The target was a SnoaL-like domain-containing protein from Saccharibacillus.

Target sequence: MEKHDHIPAAERKKNMTESRFETAEELAQRQLDCYNAHDLEGFLDVYAEDAKLYVLPGGTLIAEGREQMRERYRTRFELDKVQAKLVNRMVLGSRVIDHEHVTRAGSDAVTQAAAIYDTHSGRITAAWFVSE

Starting nanobody sequence: EVQLQASGGGLVQPGGSLRLSCAASGIIFSEFSMSWYRQAPGKQREVVATIRDDGITLYQDSVEGRFTISRDMAKNTVYLQMNSLKPEDTAVYFCNAQSFRSPGLFYWGQGTQVTVSS

Modelled complex:
């Protein structure tokens, strides 16, 4: 009974495939954790390479792809030292809506924001932002 | 229409000084953070200094004490005074305007070359 290389194909496939895709909630949480850690490359890794970011209500596209996102978030992470406190989260299948309180170093001011994340195949593919 | 125009670059010897200027139109400084970025050949662009919409100034560690960011609200111009320049400061320098509260408002200026060489 010592055939160490005879793992059933279904068990091997199950083990490998079950660990491959994060859920929308897991992705939203991982990008928030990276945001608060100021981990720019970890933050970008949560997003699809061609992810699109928009602002509401007008729906203006503000970044397309990781390179444009890197440019937008560099000052936020490296100098502003932003923090986002999650106030409420709604999970809608492959979509998440987060209500956050955002602060910056050297200021007591709080900015309220909401973010809507669409996910596909283990990545955030689009996001929409609202702020007060 | 928003325009940011950076100028004041040049060639200097190590230990020298330069002052960069970024003239802005189409924005109100009290609503924007103004930053200086730099990009050396083969490297990613990095932020070196910010004067925030609330007036607070922040610096990358490697330039703190040598560089000073300031603004003239009447002239709608941001400055970067660069003292004690080192060869490592050689880069194209860019000014940037962004709103913390309105993320769709994000603008780049044209670059100006700074070269620190013997």

All structures and binding effects described here were computed, and none was tested experimentally.

The first variant changed the binder's CDR2 loop, with R to N at position 52 and D to E at position 54. R52 had formed a salt bridge with target D80 but lay against the positive target R104, while D54 grazed target R104 and S107. Predicted affinity rose, and this variant became the reference, the design on which further substitutions were made and judged. N52 only brushed target R104, and E54 hydrogen-bonded to target S107. Less charge repulsion, glutamate's longer reach, or both may have helped.

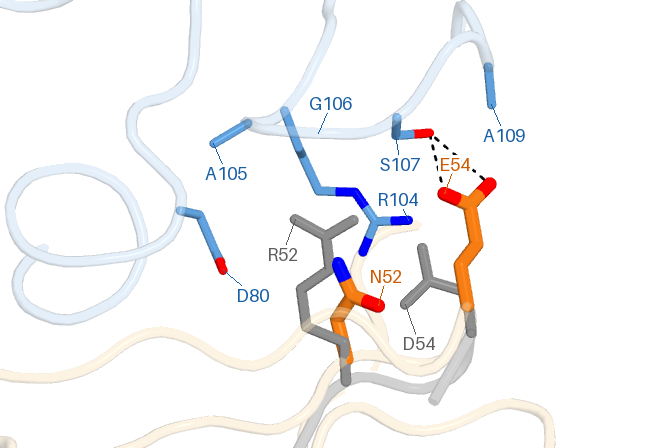
R to N at position 52 and D to E at position 54, with old side chains gray, new ones orange, and target residues, including D80, R104 and S107, blue. Here and below, any dashes link polar atoms that lie close in one sampled model; only those that persist from model to model count as bonds in the text.

Next came D to Y at position 53 and F to Y at position 100, in CDR3. D53 had made a salt bridge with target R104, and F100 had rested against target R76, V102 and R104. Predicted affinity fell sharply. The binder could not be placed reliably, so the cause remained unclear.

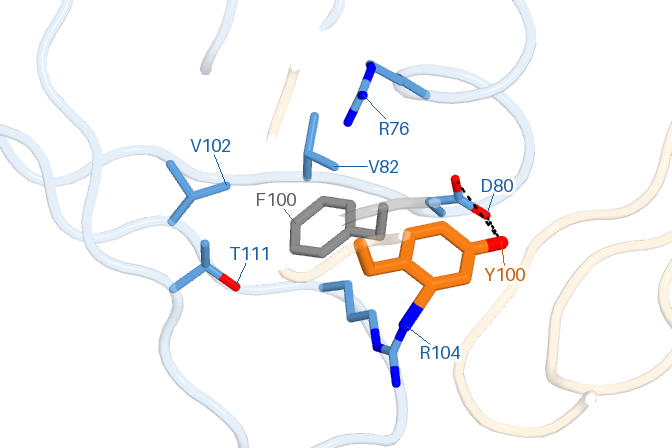
F to Y at position 100, among target R76, V102 and R104.

Another variant combined Q to R at position 98 with P to L at position 103. Q98 had grazed target R72 and T75; P103 had touched target V55 and made a backbone hydrogen bond to target R72. Predicted binding was essentially unchanged, and the reference stayed. In a shifted pose, L103 met target I62 and F129, while R98 lay against target R72. The new hydrophobic contacts may have been offset by repulsion and lost framework hydrogen bonds.

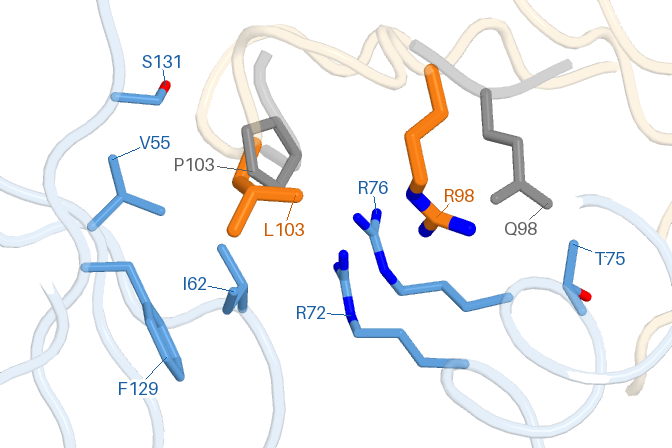
P to L at position 103 and Q to R at position 98, near target I62, R72 and F129.

E to D at position 54 was then paired with I to S at position 56. E54 had hydrogen-bonded to target S107, and I56 had covered target G106 and S107. The pair was expected to hurt binding greatly. No dependable pose emerged, though shortening both side chains plausibly loosened the hold on this target loop.

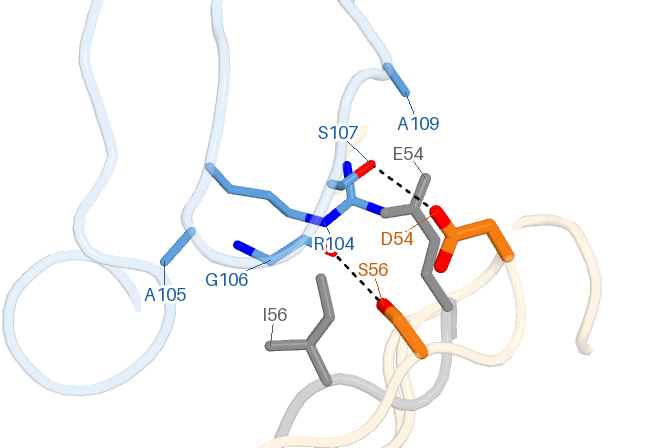
E to D at position 54 and I to S at position 56, beside target G106 and S107.

The following variant carried S to D at position 35, in CDR1, and I to L at position 56. S35 had lightly touched target T75, and I56 had lain on target G106 and S107. It was predicted to bind far worse, with a placement too uncertain to explain why.

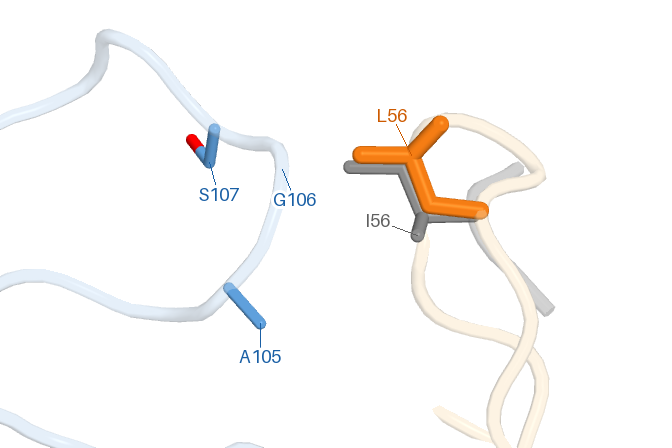
I to L at position 56, overlaid on the reference pose near target G106 and S107.

T to W at position 50 and L to I at position 58 altered two residues that touched target L79, with L58 also reaching target A105. Predicted affinity fell. Both new residues still met target L79, and W50 added target D80, but binder V47 and I56 lost contact with target T75 and S107, respectively. The bulky indole may have disturbed neighboring packing.

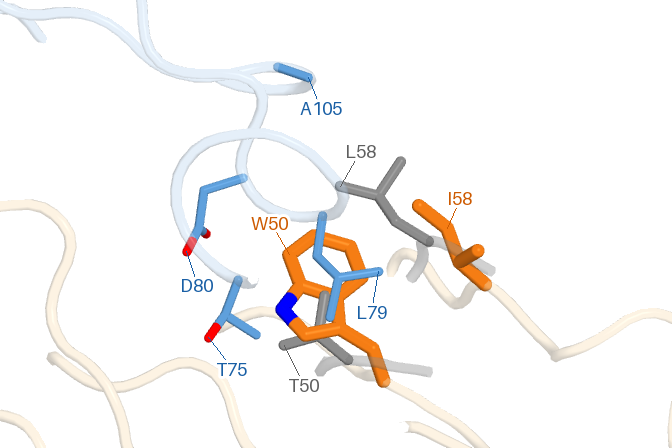
T to W at position 50 and L to I at position 58, with target L79, D80 and A105.

A single substitution followed, Q to Y at position 98, where glutamine had only skimmed target R72 and T75. It was predicted to boost binding and entered the reference. Y98 packed against target T75 and D80 and hydrogen-bonded to the latter, although binder Q44 lost its bond to target R74. Tyrosine probably suited this helical surface by offering both a ring for packing and a hydroxyl for the carboxylate.

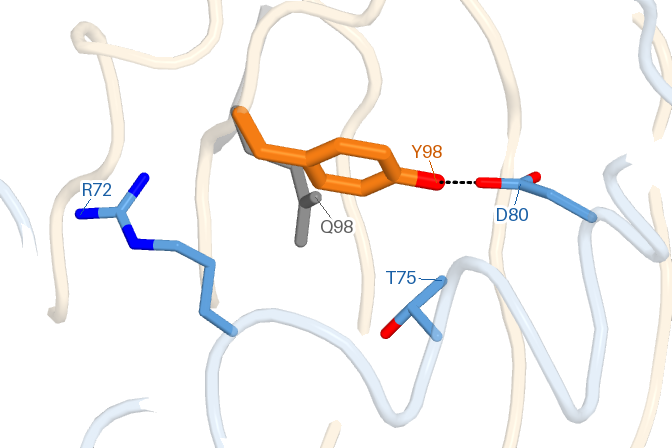
Q to Y at position 98, with target R72, T75 and D80.

The next variant made I to V at position 56 and S to R at position 102. I56 had contacted target G106 and S107, whereas S102 scarcely reached target S131. Predicted affinity rose, and both were carried forward. V56 retained only target G106, and R102 remained marginal at target S131, so the contacts did not explain the gain.

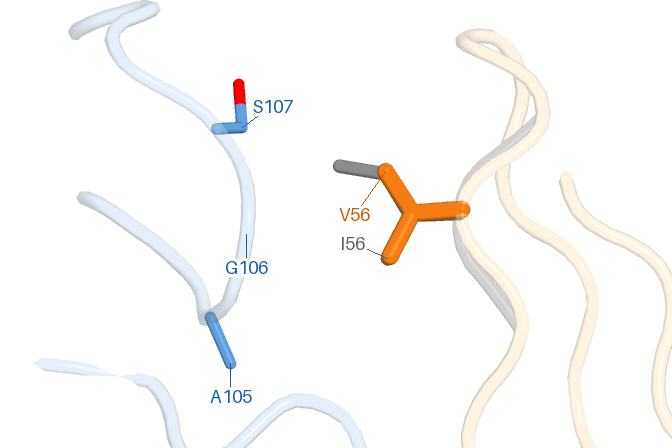
I to V at position 56, beside target A105, G106 and S107.

Four substitutions then came together: V to F at position 56, L to S at position 58, Y to W at position 98 and F to P at position 100. The old residues had touched, respectively, target G106, L79, the T75 and D80 pair, and a patch including V102 and R104. The set was predicted to diminish binding severely. Without a trustworthy pose, no single substitution could be blamed.

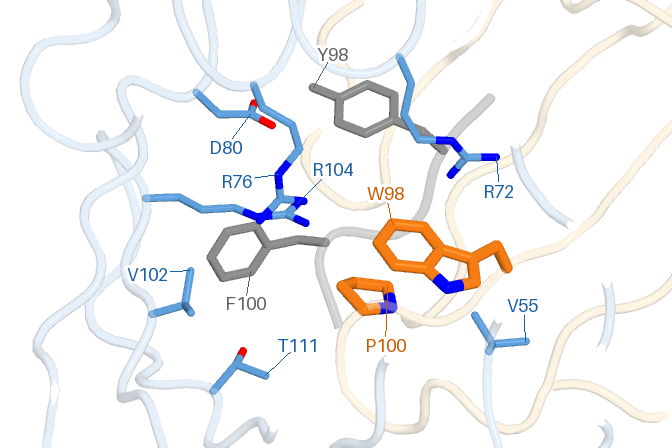
F to P at position 100 and Y to W at position 98, near target R76, D80 and R104.

S to D at position 99 accompanied F to K at position 106. The S99 backbone had hydrogen-bonded to target R76, and F106 had leaned on target R72. Predicted affinity fell steeply. D99 found no stable partner, K106 sat near target R72, and the pose shifted, costing binder Y37 its bonds to target T75. Replacing an aromatic ring with a positive charge beside arginine probably contributed.

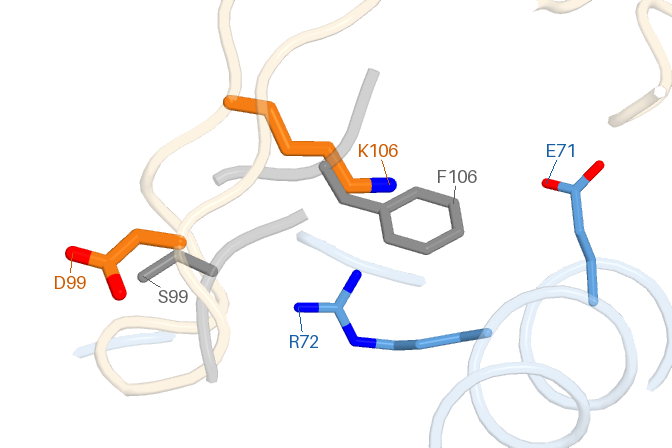
F to K at position 106 and S to D at position 99, with target E71 and R72.

Another variant combined L to F at position 58, S to P at position 99, P to V at position 103 and G to I at position 104. L58 had touched target L79, the S99 and P103 backbones had bonded to target R76 and R72, respectively, and G104 had grazed target V55, I62 and R72. It was predicted to bind much worse. Its pose was unresolved, but moving a proline and replacing glycine with a bulky residue may have reshaped CDR3.

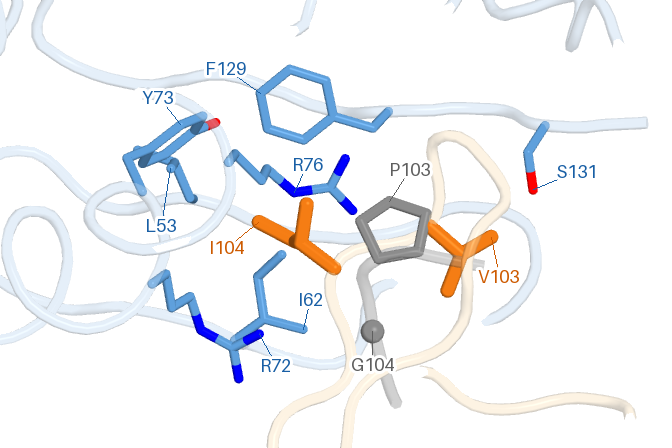
G to I at position 104 and P to V at position 103, overlaid on the reference pose near target I62, R72 and R76.

E to Q at position 54 came with F to W at position 100. E54 had bonded to target S107, and F100 had contacted target V82, V102, T103, R104 and T111. These substitutions were expected to hurt substantially. Q54 bonded to the backbone of target G106 instead, W100 lost target V82 and T111, and binder Y37 lost its bonds to target T75 as the pose moved. The larger ring may have fitted poorly.

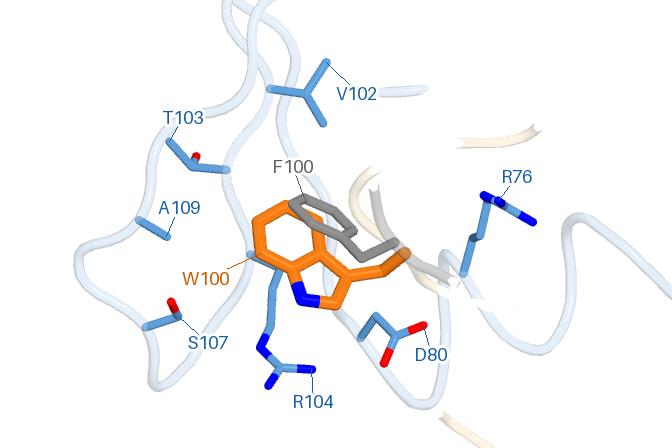
F to W at position 100, with target V102, T103 and R104.

Next were T to P at position 57, F to Q at position 100, R to V at position 101 and G to A at position 104. T57 had lacked a steady partner, F100 had occupied the patch around target V102, R101 had contacted target T111 and S131, and G104 had skimmed target V55, I62 and R72. The variant was predicted to bind better and became the reference. Q100 hydrogen-bonded to target R76, D80 and R104, V101 preserved the contacts of R101, and A104 packed against target V55. P57 made no lasting contact, and binder D53 lost its salt bridge. Glutamine plausibly suited the charged surroundings, though no substitution was isolated.

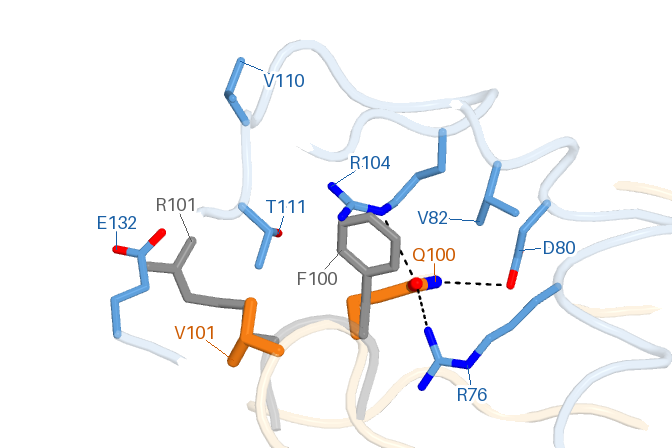
F to Q at position 100 and R to V at position 101, among target R76, D80, R104 and T111.

Two reversions followed, E to D at position 54 and A to G at position 104, where the old residues had contacted target S107 and V55, respectively. Predicted affinity fell. Both contacts became faint, and binder Q100 lost its bond to target R104, although binder D53 regained its salt bridge. The shorter residues probably lacked the necessary reach.

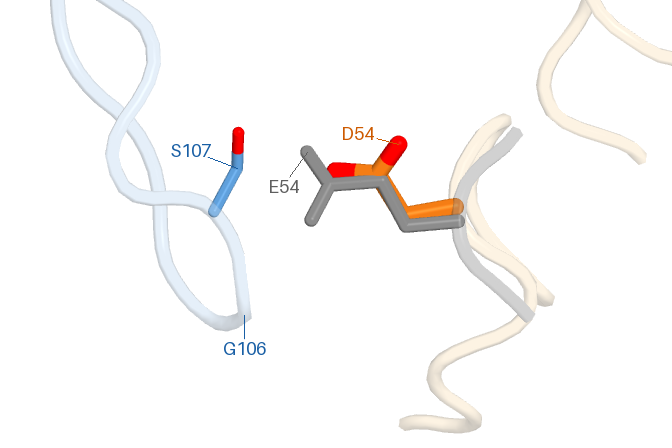
E to D at position 54, beside target G106 and S107.

S to Q at position 35 was tried with S to A at position 99. S35 had brushed target T75, and the S99 backbone had bonded to target R76. The pair was predicted to diminish binding greatly and gave no reliable pose. Alanine can make the same backbone bond, so that contact offered no clear explanation.

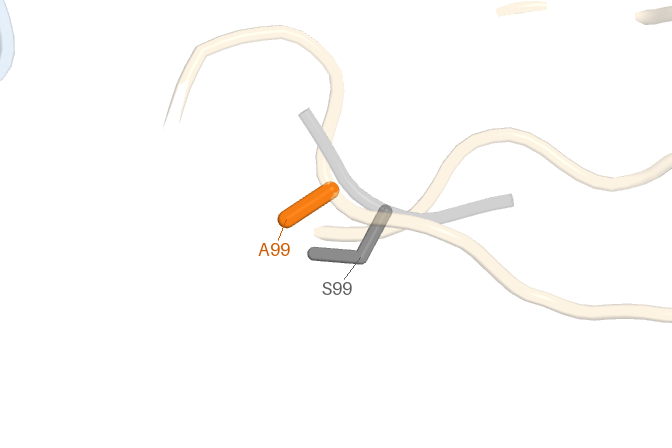
S to A at position 99, with no target residue near enough to draw.

Y to F at position 59 was combined with V to L at position 101. Y59 had grazed target L79; V101 had packed against target T111 and made a backbone bond to target S131. Predicted affinity fell markedly. F59 remained peripheral, L101 kept only a faint touch on target S131, and framework bonds to target E71, R74 and E78 disappeared. Since the longer arginine had fitted at position 101, leucine's shape may have mattered more than its size.

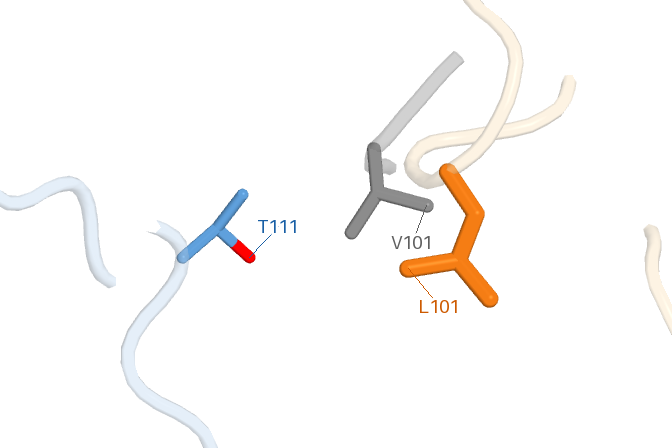
V to L at position 101, next to target T111.

The best design was therefore the reference carrying N52, E54, V56, P57, Y98, Q100, V101, R102 and A104. It was predicted to bind far better than the start, with a confidently modeled interface.

Final sequence: EVQLQASGGGLVQPGGSLRLSCAASGIIFSEFSMSWYRQAPGKQREVVATINDEGVPLYQDSVEGRFTISRDMAKNTVYLQMNSLKPEDTAVYFCNAYSQVRPALFYWGQGTQVTVSS

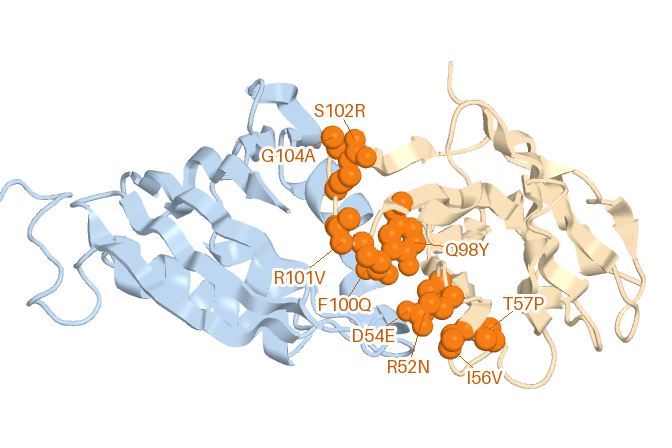
The final complex, with the target pale blue, the binder pale orange, and side chains that differ from the start as orange spheres.

Overall, the predictions favored a binder that held the target's helical stretch from E71 to D80 through hydrogen bonds from Y37, Q44, Q60 and the R45 backbone, with packing from V47, T50, L58 and F106. In CDR3, they favored tyrosine at position 98, the only substitution tested alone, along with a neutral hydrogen-bonding glutamine at 100 and compact hydrophobic residues at 101 and 104. Facing the target's R104 to S107 loop, they preferred neutral asparagine at 52, glutamate at 54 and valine at 56. With less certainty, because the substitutions came in groups, they argued against positive charge beside target R72 or R104, tryptophan at binder position 50 or 100, leucine at 101, and replacing binder S35 or S99.